Scientist: The target is the CRISPR-associated endoribonuclease Cas2 from unclassified Candidatus Hadarchaeia: MQTLVIYDISSNQLRDRLAKRLFDYGLQRVQLSAFCGELNSHDRDVLLRELPNFIDGERDRIYVVPLCDRCVRLWRAVAERPVEVVSKREVEIV

The starting binder is a nanobody: QVQLQESGGGLVQAGGSLRLSCAASGSDASYAIMGWYRQAPGKQREFVAISGTVNTKYAGSVKGRFTISRDNAKNTVYLQMNSLEPEDTAVYYCNVDDYRDEYWGQGTQVTVSA

This is the structural model for those sequences.
């Protein structure tokens, strides 16, 4: 399922570590503090267990927003080079 | 406690090759994002390559020349550096991040002479 991850993390170190982890899940950066991409239910569950390790202080926040097919079809980006929402993860299993 | 031991640096002529190794003791590296960063004199530390649990990523400046690999049985990450250029001269640092904590090696010097 397409999943949007949005965060506001005060620590530069924790923010960079979080971004690195989100890239490892195959999510695409859509904003400085936002990633989006296909996550199966297992990877989403694992990610949710890991996320508390990137929070430090009461002002830090992470939102994980699953996007249904209709939300994905209605997605629009306004920019000089918009990033499209990926409908599925491209991973080859042999 | 995770400890990192880096090796494989040294002096090489331009166009040459080196292989860096980083052994991570005290953790199960199969859960970790393992990678290499470098710092040239007077510059900030910069990303080189990452071998994650699913994905591998390279900095644009090293793509096609450097290859990262890992041996999870030995808890070791490698960086094969081919077609080395003088601009690759730096201290290379191993990095291991197991989502709970982040660990850095002491660094190994790589010097590429013209």
């Amino acid at each position: 399922m397409q999943t949007l991850v949005i965060y506001d993390i005060s620590s530069n170190q924790l923010r960079d570590r979080l971004a690195k982890r989100l890239f490892d899940y195959g999510l695409q950066r859509v904003q400085l503090s936002a990633f989006c991409g296909e996550l199966n239910s297992h990877d989403r569950d694992v990610l949710l267990r890991e996320l508390p390790n990137f929070i430090d202080g009461e002002r830090d926040r992470i939102y994980v927003v699953p996007l249904c097919d209709r939300c994905v079809r209605l997605w629009r980006a306004v920019a000089e080079r918009p990033v499209e929402v990926v409908s599925k993860r491209e991973v080859e299993i042999v | 406690q995770v400890q990192l031991q880096e090796s494989g640096g040294g002096l090489v002529q331009a166009g040459g090759s080196l292989r860096l190794s980083c052994a991570a003791s005290g953790s199960d590296a199969s859960y970790a994002i393992m990678g290499w960063y470098r710092q040239a004199p007077g510059k900030q530390r910069e990303f080189v390559a990452i071998s994650g649990t699913v994905n591998t990523k390279y900095a644009g400046s090293v793509k096609g020349r450097f290859t990262i690999s890992r041996d999870n049985a030995k808890n070791t990450v490698y960086l094969q550096m081919n077609s080395l250029e003088p601009e690759d001269t730096a201290v290379y640092y191993c990095n291991v991040d197991d989502y709970r904590d982040e660990y850095w090696g002491q660094g190994t010097q790589v010097t590429v002479s013209a």

With residues numbered sequentially along each chain, rather than by an antibody scheme, where do they meet?

Colleague: On a largely helical surface of Cas2. The binder's CDR3 faces the target's positively charged Arg17, Lys20 and Arg21, CDR1 also reaches Arg21, and CDR2 hydrogen-bonds to target Phe23 and Asp24. All structures and outcomes here are computed, not measured.

Scientist: The first trial changes the binder's Ile33 to Val and Asp101 to Asn. What happens?

Colleague: Predicted affinity is far lower. Ile33 in CDR1 rests against target Lys20, Arg21 and Asp24, while Asp101 in CDR3 only grazes target Arg17. The variant has no reliable placement, and either reduced packing or lost charge could be responsible.

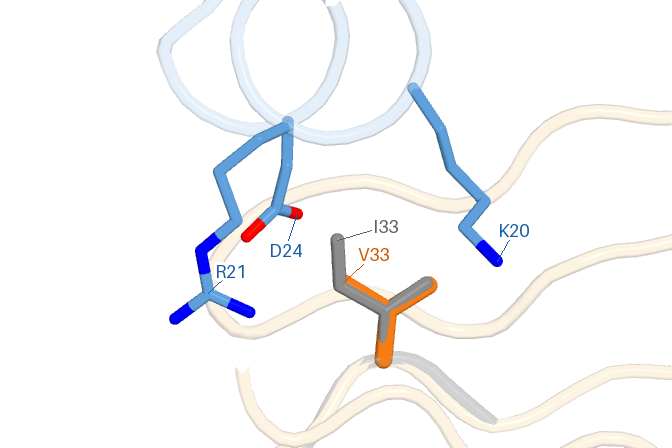
Ile33 to Val is overlaid on the earlier pose, with the old side chain gray, the new one orange, and target Lys20, Arg21 and Asp24 blue. Dashes in these pictures mark polar contacts in a single prediction; the text follows the consensus of the predictions, so the two can differ.

Scientist: What about Tyr99 to Met, in CDR3?

Colleague: It is predicted to bind better and becomes the working design. Methionine keeps tyrosine's packing against target Arg21, Glu50 and Phe54 and its backbone hydrogen bond to Arg17, adding another to target Asn53. Binder Val54 also settles against target Asp24. A less bulky, nonpolar side chain may fit more easily here.

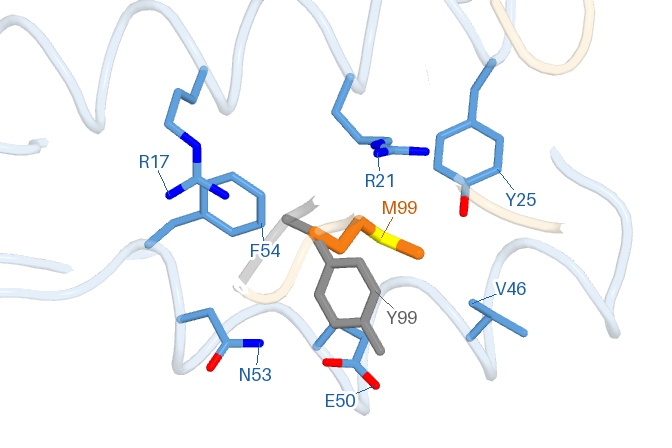
Tyr99 to Met is shown among target Arg17, Arg21, Glu50, Asn53 and Phe54.

Scientist: And Lys57 to Arg, in CDR2?

Colleague: The modelled interface deteriorates. Arginine leans on target Phe23, which lysine only brushes, but binder Asn55 loses its hydrogen bond to that residue's backbone, and Met99 loses its bond to target Asn53. The added packing apparently does not repay those losses.

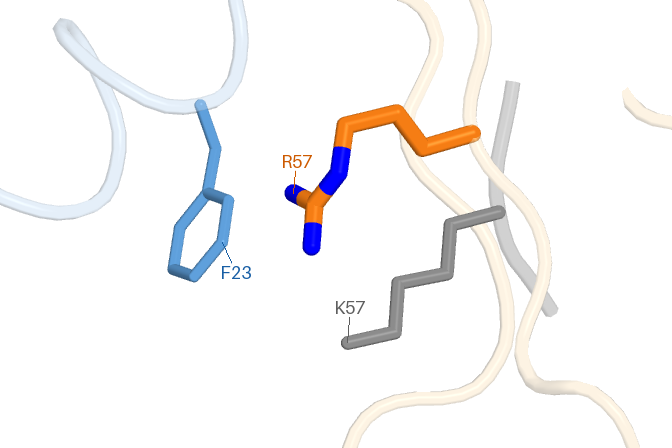
Lys57 to Arg appears beside target Phe23.

Scientist: How do Tyr31 to Asn and Met99 to Arg fare together?

Colleague: They are inferior by the score. In CDR1, Asn31 gives up tyrosine's backbone hydrogen bond to target Arg21 and its contact with target Val46. Arg99 forms a salt bridge with target Glu50, but packs less widely than methionine and brings positive charge near Arg21. Either change could account for the decline.

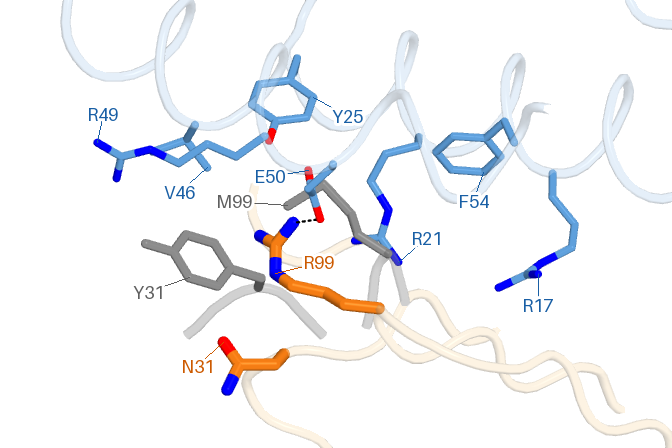
Tyr31 to Asn and Met99 to Arg are drawn with target Arg21, Val46, Glu50 and Phe54.

Scientist: What of Ile33 to Tyr with Val54 to Glu?

Colleague: The modelled interaction gets much weaker, with no dependable pose. Both original residues touch target Asp24. Tyrosine might crowd that spot and glutamate might repel the aspartate, but their effects are not separated.

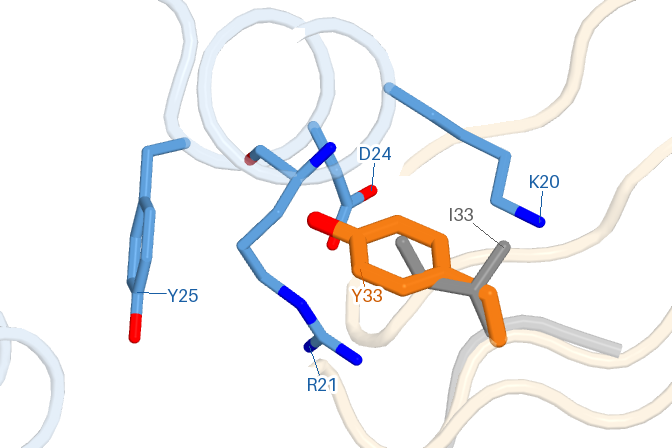
Ile33 to Tyr is superimposed on the earlier pose near target Lys20, Arg21, Asp24 and Tyr25.

Scientist: And Asp98 to Asn, in CDR3?

Colleague: Predicted affinity is much lower, and the binder's placement becomes uncertain. Asp98 hardly contacts target Arg21, so direct contacts do not explain this. Since asparagine is similar in size, the negative charge may matter near the target's basic patch.

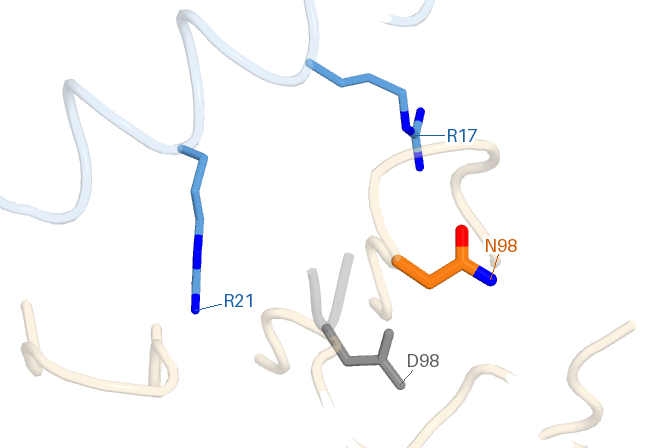
Asp98 to Asn is shown with target Arg17 and Arg21.

Scientist: Suppose we change Tyr58 to Met and Arg100 to Leu?

Colleague: That is predicted to bind worse. Position 58 in CDR2 has no consistent target contact either way, and position 100 in CDR3 stays peripheral. Elsewhere, the binder gains packing against target Phe23 but loses some against Val46 and Asp24, along with the hydrogen bond to target Asn53. The effect may be indirect.

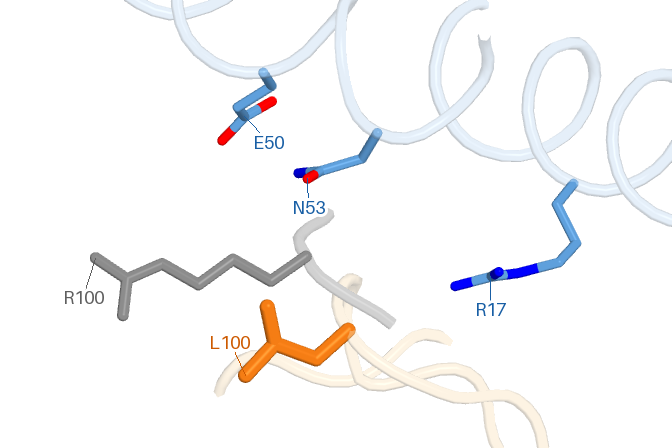
Arg100 to Leu appears near target Arg17, Glu50 and Asn53.

Scientist: What does Ile50 to Lys do in CDR2?

Colleague: The modelled interface deteriorates sharply. Isoleucine lies against target Lys20, so the change would put two positive charges together. That may be why no convincing complex emerges.

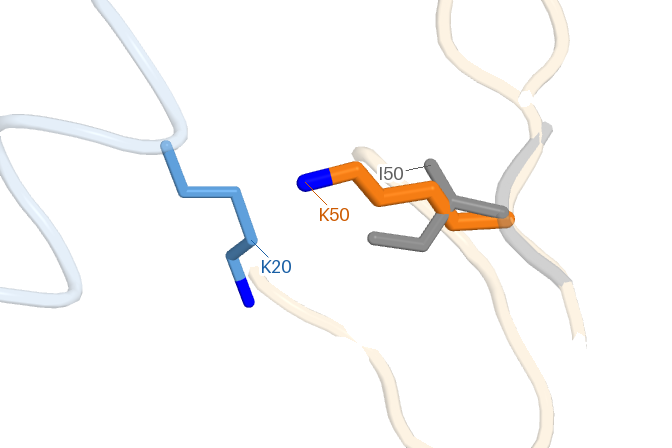
Ile50 to Lys is overlaid on the earlier pose beside target Lys20.

Scientist: And Asp98 to Tyr?

Colleague: It is far inferior by the score, with no trustworthy pose. Two very different neutral replacements share this outcome, suggesting that aspartate's charge, or its influence on loop shape, matters more than its faint contact with target Arg21.

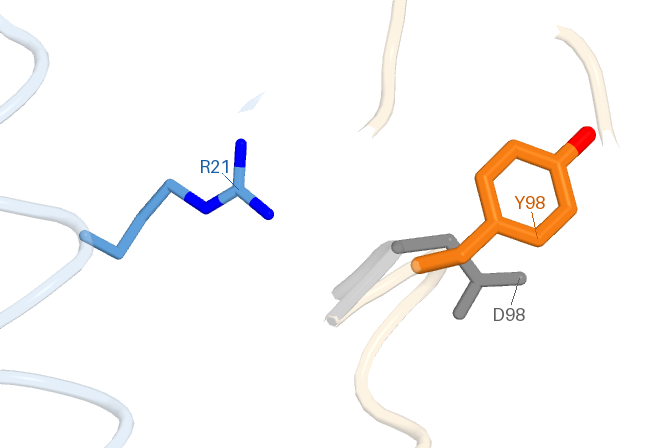
Asp98 to Tyr is placed on the earlier pose next to target Arg21.

Scientist: What about its neighbour, Asp97 to Tyr?

Colleague: Predicted affinity is far lower. In the working design, Asp97 forms salt bridges with target Arg17, Lys20 and Arg21 at once. A bulky neutral ring cannot replace those, which probably explains why the variant finds no clear position.

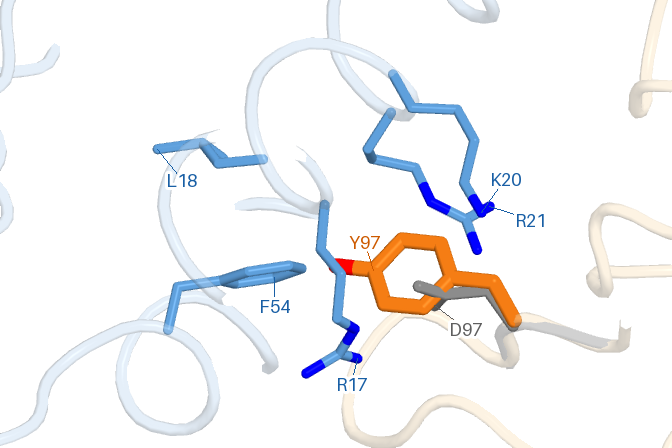
Asp97 to Tyr is superimposed on the earlier pose among target Arg17, Lys20 and Arg21.

Scientist: How does Tyr31 to Trp fare?

Colleague: It is predicted to bind much worse and cannot be placed with confidence. Tyr31 makes a backbone hydrogen bond to target Arg21 and touches target Val46. The larger ring may be hard to accommodate there.

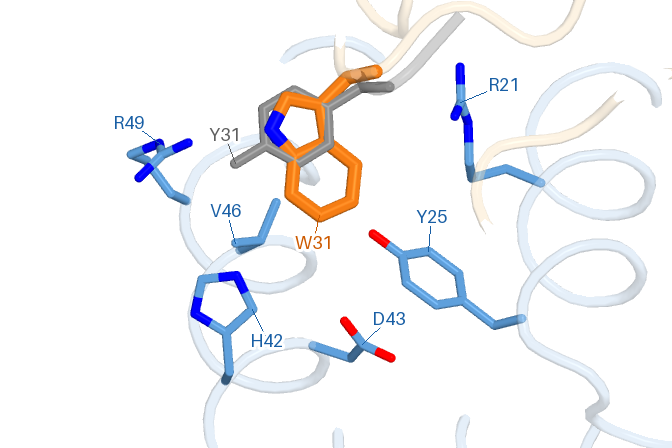
Tyr31 to Trp is drawn with target Arg21, Tyr25 and Val46.

Scientist: And Glu102 to Asp, in CDR3?

Colleague: The modelled interaction gets far weaker, leaving the pose unresolved. Glutamate hydrogen-bonds to target Gln13, lies against Arg17 and forms a salt bridge with Lys20. Aspartate keeps the charge but is one carbon shorter, so reach seems to matter.

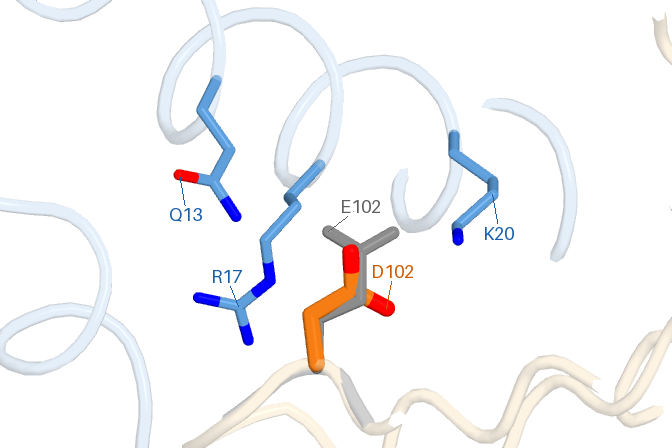
Glu102 to Asp is overlaid on the earlier pose with target Gln13, Arg17 and Lys20.

Scientist: What follows from Ile33 to Leu with Asn55 to Thr?

Colleague: The pair is far inferior by the score and has no reliable placement. Asn55 in CDR2 hydrogen-bonds to the backbone of target Phe23 and Asp24, which threonine may not reach. Leucine's different branching could equally disturb the packing at position 33.

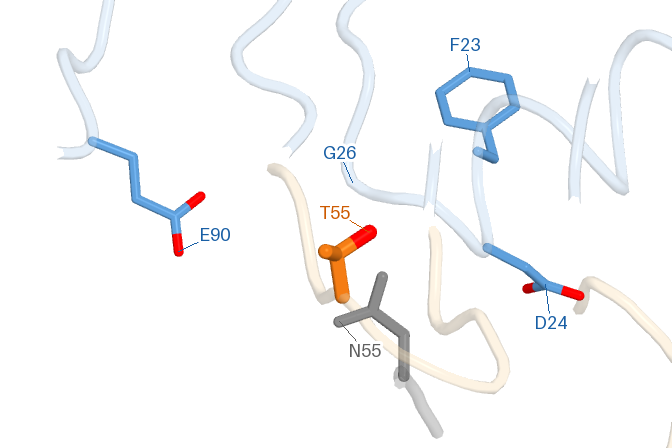
Asn55 to Thr appears beside target Phe23, Asp24 and Gly26.

Scientist: And Val54 to Gln with Asp97 to Glu?

Colleague: Predicted affinity is much lower, with no credible pose. Glutamate may be too long to sit among the target's three basic residues as Asp97 does, though replacing valine against target Asp24 could also contribute.

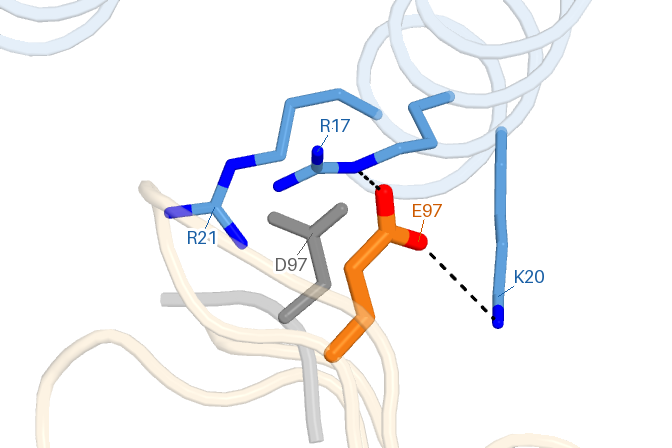
Asp97 to Glu is shown among target Arg17, Lys20 and Arg21.

Scientist: What about Val54 to Arg?

Colleague: The modelled interface improves, and Arg54 joins Met99 in the working design. This CDR2 residue keeps valine's backbone hydrogen bond and packing with target Asp24, and also reaches target Tyr25 and forms a salt bridge with Asp43. Binder Ile50 and Asn55 gain contact with target Phe23. These gains seem to outweigh lost contacts with target Val46 and Asn53.

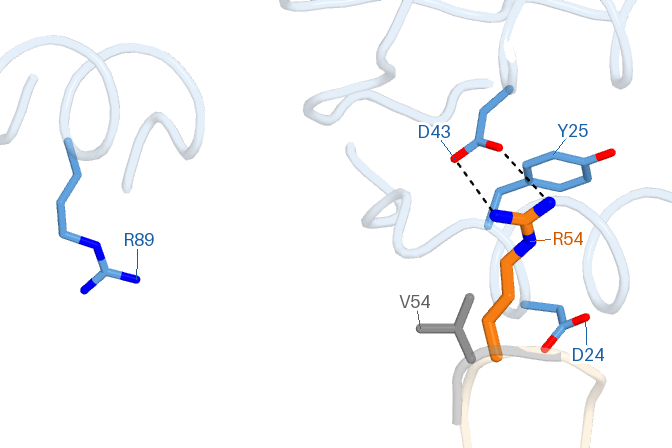
Val54 to Arg is drawn with target Asp24, Tyr25 and Asp43.

Scientist: How about combining Tyr31 to Trp and Ile33 to Val on that design?

Colleague: That is predicted to bind far worse. Trp31 retains the backbone hydrogen bond to target Arg21, but the shorter Val33 no longer reaches target Lys20. Binder Asp97 also loses its salt bridge to Arg21, and Asn55 its packing against target Phe23. Tryptophan alone is costly in the earlier trial, so the loss cannot be pinned on valine.

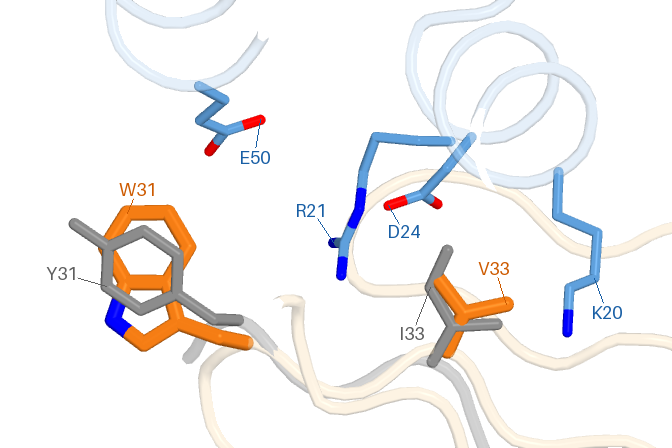
Tyr31 to Trp and Ile33 to Val appear with target Lys20, Arg21, Asp24 and Glu50.

Scientist: And Tyr31 to Thr with Met99 to Val?

Colleague: Predicted affinity is higher, and both changes enter the working design. Thr31 keeps the backbone hydrogen bond to target Arg21. Val99 preserves methionine's contacts and adds packing against target Asn53. Compact, branched side chains may suit both places, but neither change is tested alone.

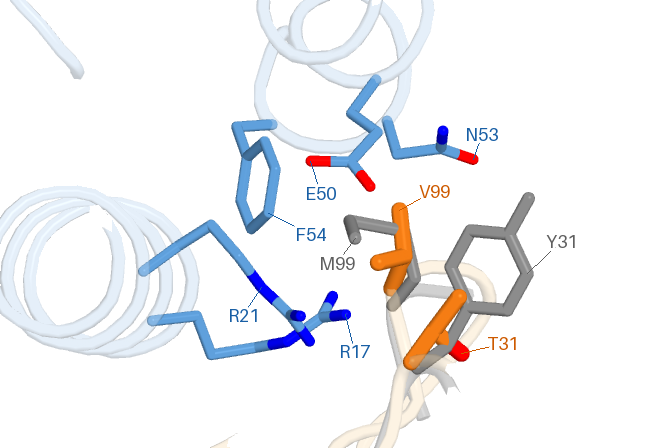
Tyr31 to Thr and Met99 to Val are shown with target Arg17, Arg21, Glu50, Asn53 and Phe54.

Scientist: What do Thr31 to Gly and Arg100 to Trp do?

Colleague: The modelled interaction gets weaker. The contacts do not say why: position 31 keeps its backbone bond to target Arg21, and position 100 still only skims target Arg17 and Asn53.

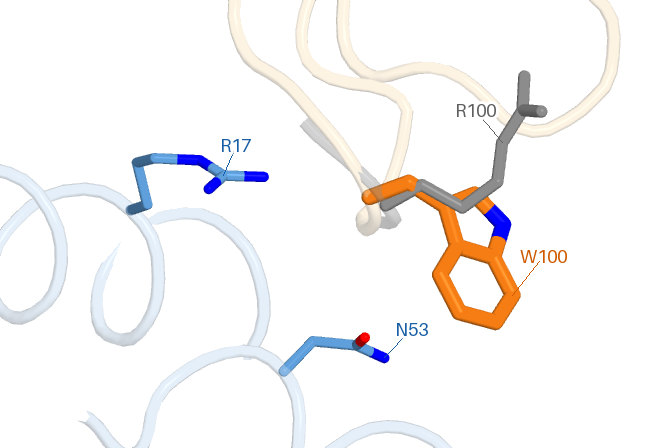
Arg100 to Trp appears near target Arg17 and Asn53.

Scientist: And Gly52 to Leu with Asp97 to Trp?

Colleague: The modelled interface deteriorates greatly, and no dependable pose remains. Tryptophan removes Asp97's salt bridges, echoing the tyrosine trial. Leucine may also crowd CDR2 where glycine just brushes target Asp24.

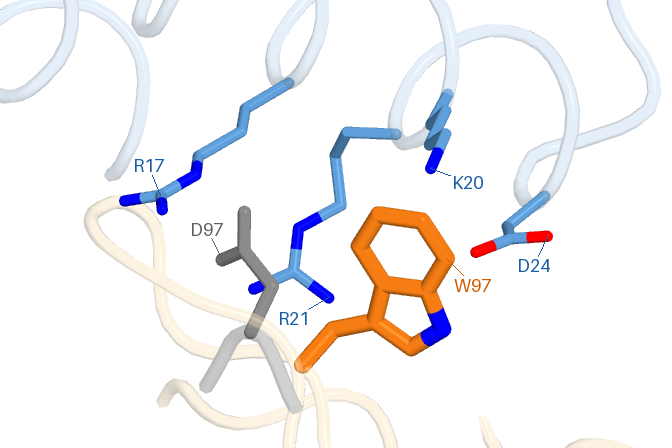
Asp97 to Trp is overlaid on the earlier pose among target Arg17, Lys20, Arg21 and Asp24.

Scientist: Which design is best overall?

Colleague: The one carrying Tyr31 to Thr, Val54 to Arg and Tyr99 to Val. It is far superior to the start by the score, although its predicted interface is only moderately confident. Its sequence is: QVQLQESGGGLVQAGGSLRLSCAASGSDASTAIMGWYRQAPGKQREFVAISGTRNTKYAGSVKGRFTISRDNAKNTVYLQMNSLEPEDTAVYYCNVDDVRDEYWGQGTQVTVSA

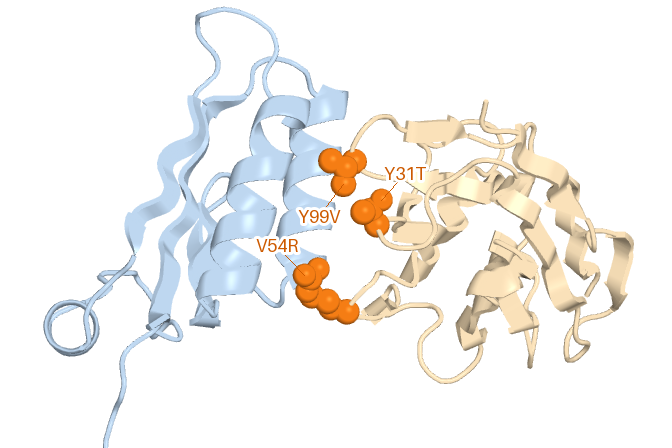
The whole final complex shows the target in pale blue and the binder in pale orange, with side chains that differ from the start as orange spheres.

Scientist: So what does this target want from a binder?

Colleague: The predictions favor an acidic CDR3 facing target Arg17, Lys20 and Arg21, with Asp97 bridging all three, Glu102 at its full length, and Asp98 retained despite its sparse contact. Binder position 99 suits a modest nonpolar side chain, with valine alongside Thr31 the best combination tried.

Around target Phe23 and Asp24, they favor keeping the binder's Thr53 and Asn55 for hydrogen bonds and Ile33 and Ile50 for packing, though Thr53 is never varied and Ile33 and Asn55 change only in pairs. A long, positive side chain at binder position 54 adds a link to target Asp43, while position 57 does better with lysine than arginine.

They disfavor neutralizing binder Asp97 or Asp98, shortening Glu102, placing tryptophan at 31, and adding positive charge beside the basic patch, at 50 and possibly 99.